The target is 7,8-dihydroneopterin aldolase from the Terrabacteria group.

Target sequence: MDCIHLTGIRGYGYTGFLPEEQALGQWFEVDVKLWLDLSKPAKTDNIEDTIDYRQIISLVQKLLKTSKFALVERLAGAIADGILEDSDGISQVQVILSKTAAPIPDFSGKISIELTRSKLQ

Starting nanobody, numbered sequentially along the chain: QVQLQESGGGSVQAGGSLRLSCVASGSLSSILNVDWYRQAPGKQRELVAGIFSRGFKIYGDFVKGRFTISRDNAKNTVYLQMDSLKPEDTAVYYCAALQELRTGEFAQYWGHGTQVTVSS

Co-folded model of the target and the binder:
Amino acid sequence: MDCIHLTGIRGYGYTGFLPEEQALGQWFEVDVKLWLDLSKPAKTDNIEDTIDYRQIISLVQKLLKTSKFALVERLAGAIADGILEDSDGISQVQVILSKTAAPIPDFSGKISIELTRSKLQ
Amino acid sequence: QVQLQESGGGSVQAGGSLRLSCVASGSLSSILNVDWYRQAPGKQRELVAGIFSRGFKIYGDFVKGRFTISRDNAKNTVYLQMDSLKPEDTAVYYCAALQELRTGEFAQYWGHGTQVTVSS
């Protein structure tokens, strides 16, 4: 199965359990992997034969900016569901959603949620 | 070129309901999403609801289940059903559409707005 990788999609948002996250917000970074058939656009060199990943980037950015969930798992799920519901031809999506500067004392690492969703059977 | 015309605003008592309509006309191919925004005097414009091309929906956190966005493709119309209205919902409501152009660039279009006033 062919795949498109969209990496480094950033958005400033307010999803989070901690009061600081809800009030001040933080940058999120999203990587997505999209499974679909690329055999036709690989032959035709025609943009109408492939998925418009700019539309997907726009959808991800809007969800990052406008969603206010308590859990990043819920935000990652909403992103995956939105991509699958709003796109033809994508059979599976993987979402990696990261907090790059979480306000946790004495912690300077990254927190990432990775989940995978498939089109309904 | 997309033109957006809002309607359905007006005055209503708290607890009441209104349905806003946004009719789109012009070159409507490749509309990625249609949103409702609102702006109260002295406040920043904020997202109320959005609907994407295949029906995925998003809502502002203050909506809390009171509003519903929907679409009638045959009429090129997006609706915002607003129930359990509060005085805090008083604002000008704007329809906005995002279109992908043939060049691959995005264009955003705005309606002129419709006033919603909720009295106690």
């Amino acid at each position: 199965m062919d795949c498109i990788h969209l990496t480094g999609i950033r958005g400033y948002g307010y999803t989070g359990f901690l009061p600081e996250e809800q009030a001040l917000g933080q940058w999120f970074e999203v990587d997505v992997k999209l499974w679909l058939d690329l055999s036709k656009p690989a032959k035709t060199d025609n943009i109408e034969d492939t998925i418009d990943y700019r539309q997907i980037i726009s959808l991800v950015q809007k969800l990052l900016k406008t969603s206010k969930f308590a859990l990043v798992e819920r935000l990652a799920g909403a992103i995956a569901d939105g991509i699958l519901e709003d796109s033809d031809g994508i059979s599976q999506v993987q979402v990696i959603l990261s907090k790059t500067a979480a306000p946790i004392p004495d912690f300077s690492g990254k927190i990432s949620i990775e989940l995978t969703r498939s089109k309904l059977q | 070129q997309v033109q957006l015309q809002e309607s359905g605003g007006g005055s209503v008592q708290a607890g009441g309901s209104l349905r806003l309509s946004c009719v789109a006309s012009g070159s409507l191919s490749s509309i990625l999403n249609v949103d409702w925004y609102r702006q109260a005097p002295g406040k920043q414009r904020e997202l109320v609801a959005g609907i994407f091309s295949r029906g995925f929906k998003i809502y502002g956190d203050f909506v809390k289940g009171r509003f519903t966005i929907s679409r009638d493709n045959a009429k090129n119309t997006v609706y915002l059903q607003m129930d359990s209205l509060k005085p805090e919902d008083t604002a000008v409501y704007y329809c906005a559409a995002l279109q992908e152009l043939r060049t691959g660039e995005f264009a955003q279009y705005w309606g002129h707005g419709t006033q919603v006033t909720v009295s106690s």

All structures and changes in binding described here are computed predictions, not measurements.

Is the p.Phe56Val variant predicted to bind more strongly than the starting design? No, more weakly. The binder's Phe56, in CDR2, lies against the target's Leu63, Gly82 and Glu85. With valine, no reliable binding pose emerges. Valine is also hydrophobic, but is probably too short to cover this helical surface. Phe56 stays.

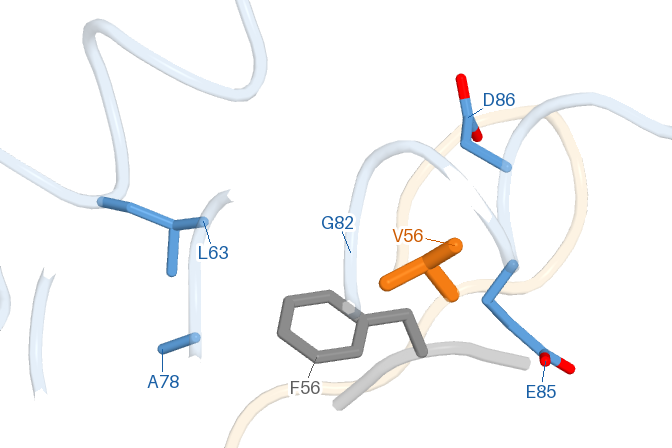
The p.Phe56Val swap near the target's Leu63, Gly82 and Glu85, with the old side chain gray, the new one orange and target residues blue. Throughout, dashed lines are the polar contacts of just the one model drawn; the description keeps to bonds found in a majority of the models.

Does predicted binding survive p.Phe52Ile/p.Phe56Met/p.Ile58Thr intact? No, it weakens. In the starting CDR2, Phe52 rests on the target's Leu59 and Lys62, and Ile58 also meets Lys62. The variant, which cannot be placed with confidence, gives up two aromatic rings and makes a third position smaller and more polar. Lost hydrophobic coverage is a plausible cause, though no single swap can be blamed, and all three are dropped.

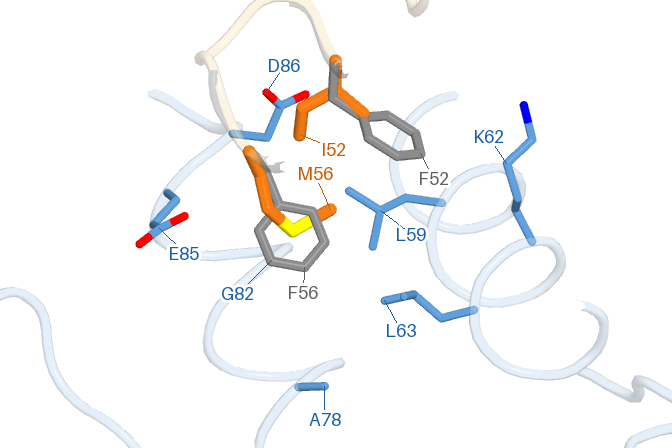
The p.Phe52Ile and p.Phe56Met swaps, laid onto the earlier pose, near the target's Leu59, Lys62, Leu63 and Gly82.

Might the p.Phe56Asn variant be expected to bind more poorly? Yes, poorer binding is expected, and the pose is again uncertain. A small polar amide is an unlikely substitute for a ring beside the target's Leu63 and Gly82. Together with valine, it suggests that this position needs a broad nonpolar face, so the starting design stands.

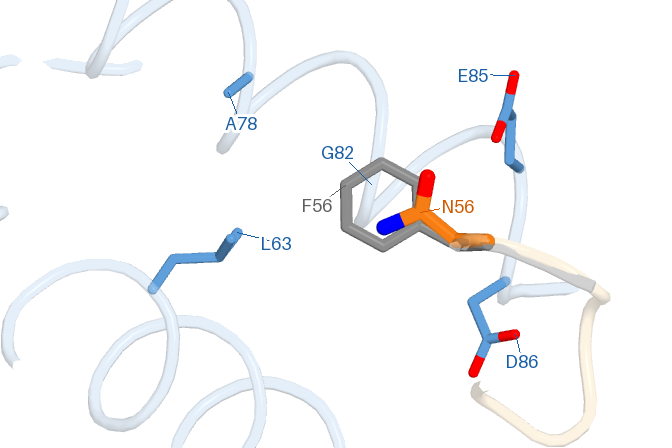
The p.Phe56Asn swap, laid onto the earlier pose, near the target's Leu63, Gly82 and Glu85.

Is the p.Leu32Phe variant a stronger binder in the model? Yes, stronger. In CDR1, Leu32 touches the target's Gln55, whereas phenylalanine reaches both Gln55 and Ser58, presumably covering more of that helix. An unfavorable approach between the binder's Glu100 and the target's Asp52, both negative, also disappears. This variant becomes the working design.

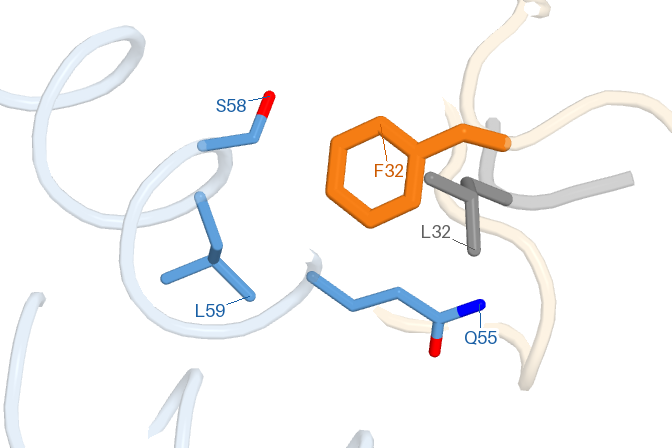
The p.Leu32Phe swap beside the target's Gln55, Ser58 and Leu59.

Does modelled binding come through p.Phe32Val intact? No, it weakens. The binder's ring lay across the target's Gln55 and Ser58, and valine leaves no dependable pose. With phenylalanine ahead of both leucine and valine, reach seems to matter here. Phe32 is kept.

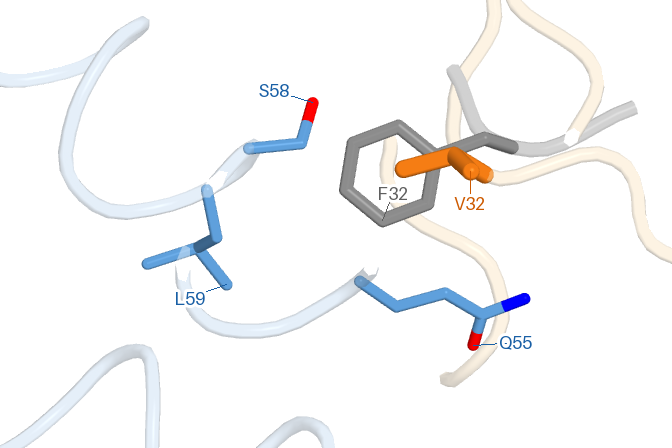
The p.Phe32Val swap beside the target's Gln55, Ser58 and Leu59.

Might the p.Phe52Tyr variant be expected to bind more poorly? No; it should bind better. The binder's Phe52 made only packing contacts, with the target's Leu59 and Lys62. Tyrosine lies against Gln55, Ser58 and Leu59, and hydrogen-bonds to Ser58, Lys62 and the Leu59 backbone. The pose shifts: the binder's Ser53 gains a hydrogen bond to the target's Gln55, while the binder's Arg54 loses its bonds to the target's Asp86 and Asp88. The added hydroxyl appears to pay for that trade, and Tyr52 joins the working design.

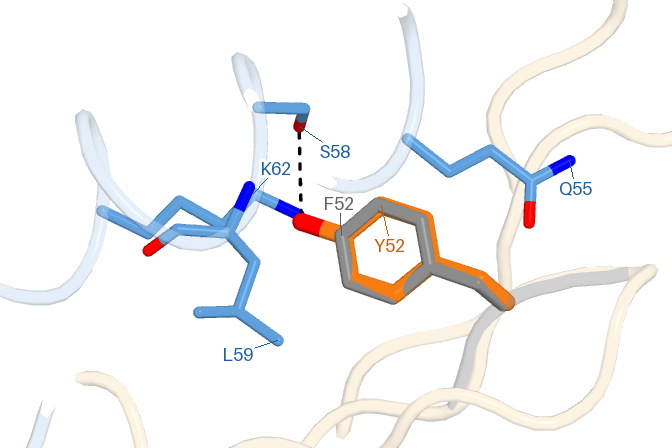
The p.Phe52Tyr swap, with the old binder laid onto the new pose, among the target's Gln55, Ser58, Leu59 and Lys62.

Is the p.Glu100Leu variant predicted to be stronger than the working design? Yes, stronger. Glu100, in CDR3, formed a salt bridge with the target's Arg54; leucine instead nestles against that arginine and Gln55. The pose moves again, restoring the backbone hydrogen bond from the binder's own Arg54 to the target's Asp86. Exposed salt bridges are often worth little, and covering the nonpolar stems of these target side chains may be worth more. Leu100 is carried forward.

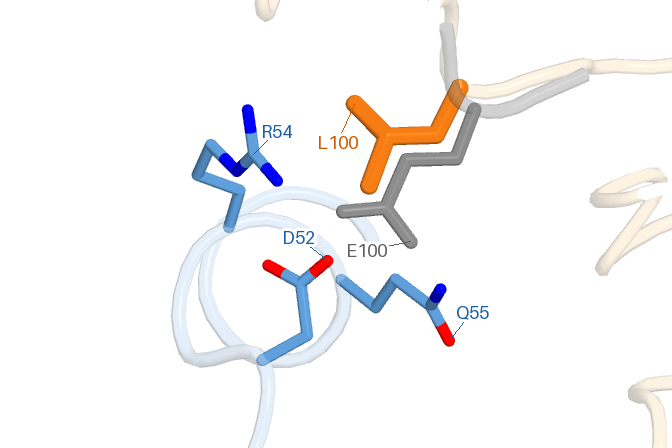
The p.Glu100Leu swap, with the old binder laid onto the new pose, near the target's Asp52, Arg54 and Gln55.

Does predicted binding survive p.Arg102Glu intact? No, it weakens. Arg102, in CDR3, has no lasting contact with the target, and glutamate only grazes the target's Arg54. Elsewhere, the binder's Tyr52 loses its hydrogen bond to the target's Lys62, and Phe56 and Ile58 slip off the target's Leu63. The charge reversal may act indirectly, and Arg102 stays.

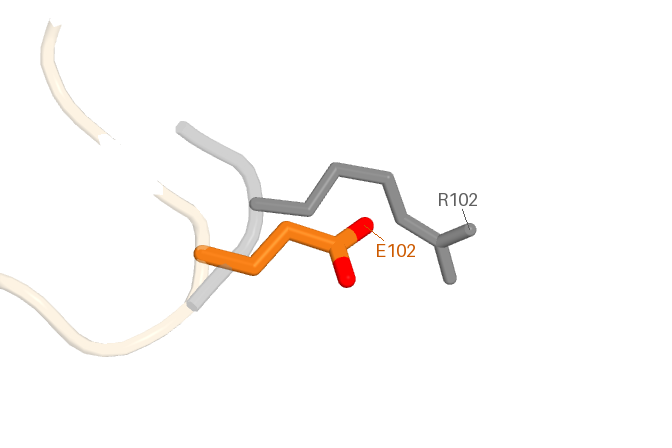
The p.Arg102Glu swap, with no target residue close enough to be drawn.

Might the p.Asn33Val/p.Tyr52Phe/p.Ser53Arg variant be expected to bind more poorly? No; binding should be similar. The binder's Asn33 and Tyr52 both give up hydrogen bonds to the target's Lys62, which Val33 merely brushes and Phe52 leans against. Arg53, like the serine before it, hardly reaches the target's Asp86. The binder's Phe32 gains contact with the target's Leu59, while Phe56 and Ile58 leave Leu63. Gains and losses may cancel, and the working design is unchanged.

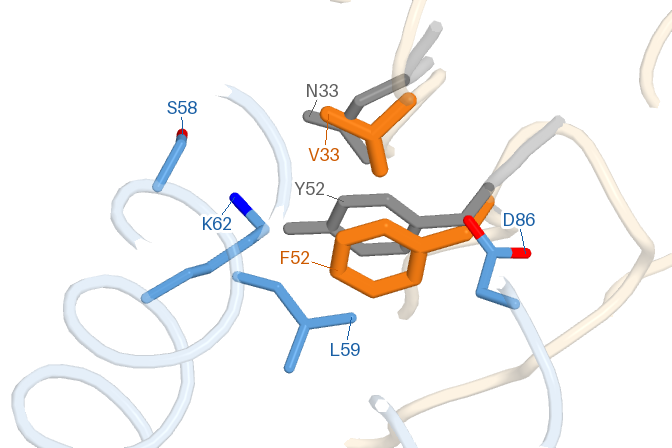
The p.Asn33Val and p.Tyr52Phe swaps near the target's Ser58, Leu59, Lys62 and Asp86.

Is the p.Leu100Tyr variant a stronger binder in the model? No, much weaker. Tyrosine keeps leucine's contacts with the target's Arg54 and Gln55 and adds a hydrogen bond to that arginine's backbone. The binder's CDR2 backbone also gains bonds to the target's Asp86. However, the binder's Phe56 loses the target's Leu63, and Phe106 loses Ser58. Perhaps the larger ring disturbs the fit around it; leucine is retained.

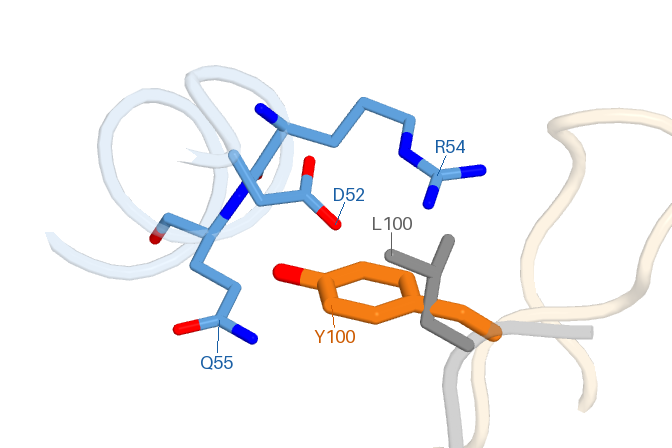
The p.Leu100Tyr swap near the target's Asp52, Arg54 and Gln55.

Does computed binding remain intact after p.Val34Ile/p.Ala107His? No, it weakens. Neither position, in CDR1 and CDR3 respectively, steadily touches the target before or after. Yet the binder's Tyr52 loses its hydrogen bond to the target's Lys62, and Ile58 parts from Leu63. The bulkier side chains might reshape the loops, but the contacts offer no direct explanation. Neither swap is kept.

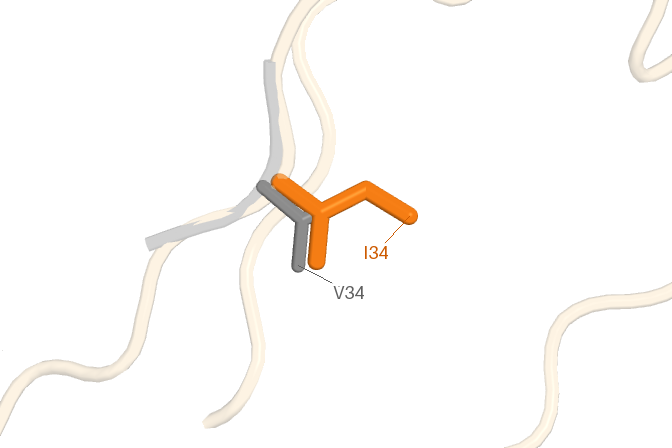
The p.Val34Ile swap, with no target residue near enough to be drawn.

Might the p.Tyr52Phe/p.Ser53Arg/p.Phe106Val variant be expected to bind more poorly? No; it should bind better. The binder's Phe52 trades tyrosine's hydrogen bond for packing against the target's Lys62, keeping contact with Leu59 and Asp86. Arg53 makes a backbone hydrogen bond to Asp86, which serine scarcely touched. In CDR3, Phe106 lay on the target's Arg54 and Ser58, while valine only skims Ser58, and the binder's Leu100 now reaches the target's Asp52. The two CDR2 swaps brought no gain alongside Val33, so their value may depend on their company. All three enter the working design.

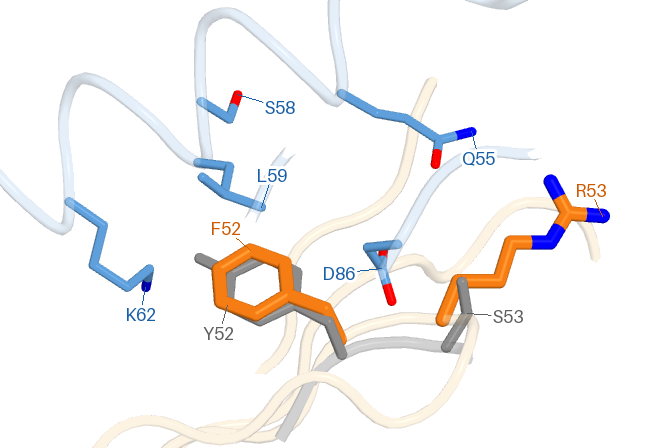
The p.Tyr52Phe and p.Ser53Arg swaps near the target's Gln55, Leu59, Lys62 and Asp86.

Is the p.Phe52His/p.Gly104Gln variant predicted to be stronger than the working design? No, far weaker, and without a trustworthy pose. The binder's Phe52 sat against the target's Leu59, Lys62 and Asp86, while Gly104 in CDR3 lightly touched the target's Arg54. Histidine may be too small and polar beside Leu59, or the loop may need glycine's flexibility. The effects cannot be separated, and both swaps are discarded.

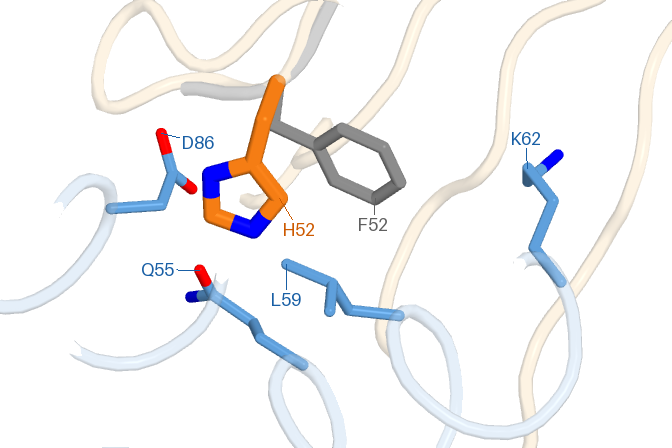
The p.Phe52His swap, laid onto the earlier pose, near the target's Leu59, Lys62 and Asp86.

Does predicted binding survive p.Asn33Val/p.Leu98Asp intact? Yes, and it improves. In CDR3, Leu98 made only glancing contact with the target's Ser58 and Lys62, but aspartate forms a salt bridge with that lysine. The binder's Val33 rests against Lys62 where asparagine hydrogen-bonded to it, and framework Tyr37 gains a hydrogen bond to it too. Lysine has a nonpolar stem and a positive tip, so this pairing plausibly serves both parts. The two swaps are adopted together.

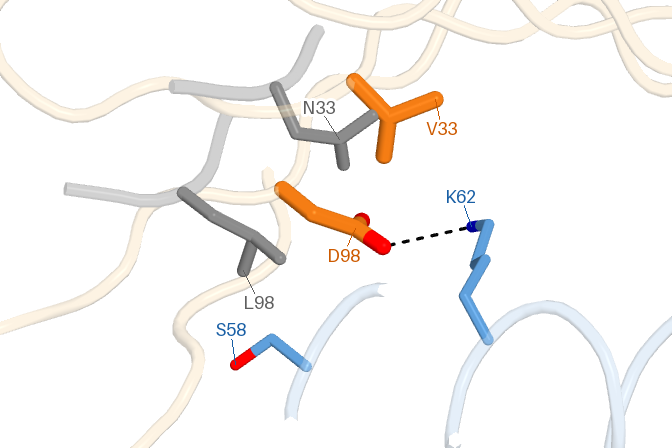
The p.Asn33Val and p.Leu98Asp swaps beside the target's Ser58 and Lys62.

Might p.Leu100Tyr be expected to bind more poorly in this new background? Yes, much poorer binding is expected. Beyond leucine's packing, tyrosine hydrogen-bonds to the target's Ser58 and to the backbone of its Arg54 and Gln55. Meanwhile, the binder's Arg53 loses its backbone bond to the target's Asp86, and Phe56 loses contact with Asp81. In both backgrounds, extra hydrogen bonds here come with lost CDR2 contacts, suggesting that tyrosine is too bulky. Leu100 stays.

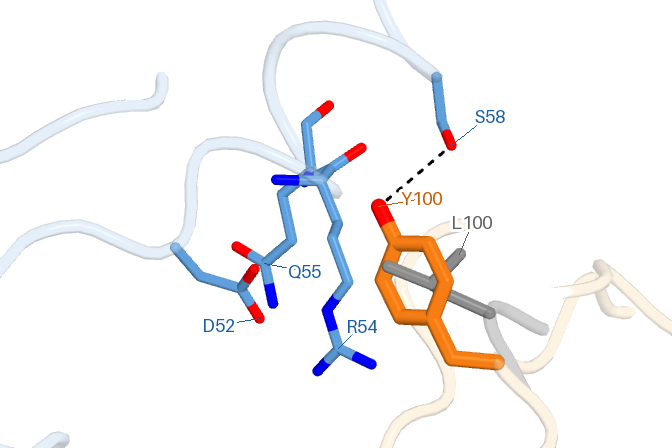
The p.Leu100Tyr swap near the target's Asp52, Arg54, Gln55 and Ser58.

Is the p.Phe52Tyr/p.Arg53Asn variant a stronger binder in the model? No, far weaker. This time the binder's Tyr52 touches the target's Leu59 and Asp86 without hydrogen bonding, and gives up phenylalanine's contact with Lys62. Asn53 loses arginine's hydrogen bonds to the target's Gln55 and Asp86, while the binder's Val33 and Tyr37 let go of Lys62. Tyrosine helped earlier, so the cost could lie with asparagine or with tyrosine's changed surroundings. Neither is kept.

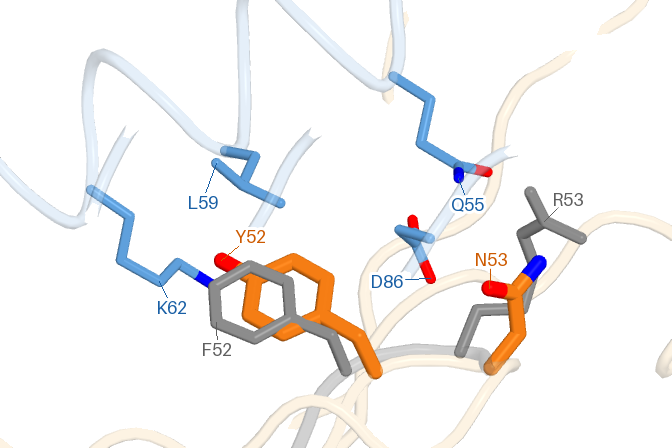
The p.Phe52Tyr and p.Arg53Asn swaps near the target's Gln55, Leu59, Lys62 and Asp86.

The best design overall therefore carries p.Leu32Phe/p.Asn33Val/p.Ser53Arg/p.Leu98Asp/p.Glu100Leu/p.Phe106Val, with position 52 back at phenylalanine. It is predicted to bind far better than the start, through a confidently modelled interface.

Final sequence: QVQLQESGGGSVQAGGSLRLSCVASGSLSSIFVVDWYRQAPGKQRELVAGIFRRGFKIYGDFVKGRFTISRDNAKNTVYLQMDSLKPEDTAVYYCAADQLLRTGEVAQYWGHGTQVTVSS

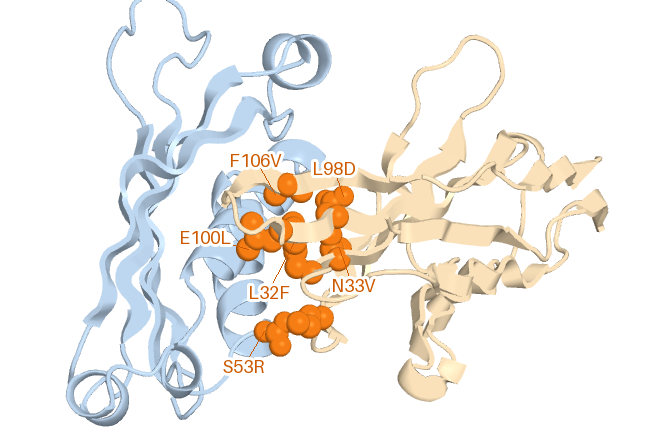
The whole final complex, with the target pale blue, the binder pale orange and side chains that differ from the start as orange spheres.

What, then, does this target want from a binder? The predictions favor surrounding its Lys62 with acidic residues at binder positions 35 and 98, a hydrogen bond from Tyr37, and nonpolar contact from Val33 and Phe52. They favor aromatic rings on its helices: binder position 32 over Ser58, position 52 over Leu59, and position 56 over Leu63 and Gly82, supported by Ile58. At its acidic loop edge, the binder's Arg53 and Arg54 make backbone bonds to Asp86, and the latter forms a salt bridge with Asp88. Over the target's Arg54 and Gln55, a medium-sized nonpolar leucine suits binder position 100.

The predictions discourage small side chains at binder positions 32 and 56, tyrosine at 100 and glutamate at 102. Whether tyrosine or phenylalanine serves better at 52 seems to depend on its neighbors, and an added hydrogen bond is no assurance of a predicted gain when contacts elsewhere are lost.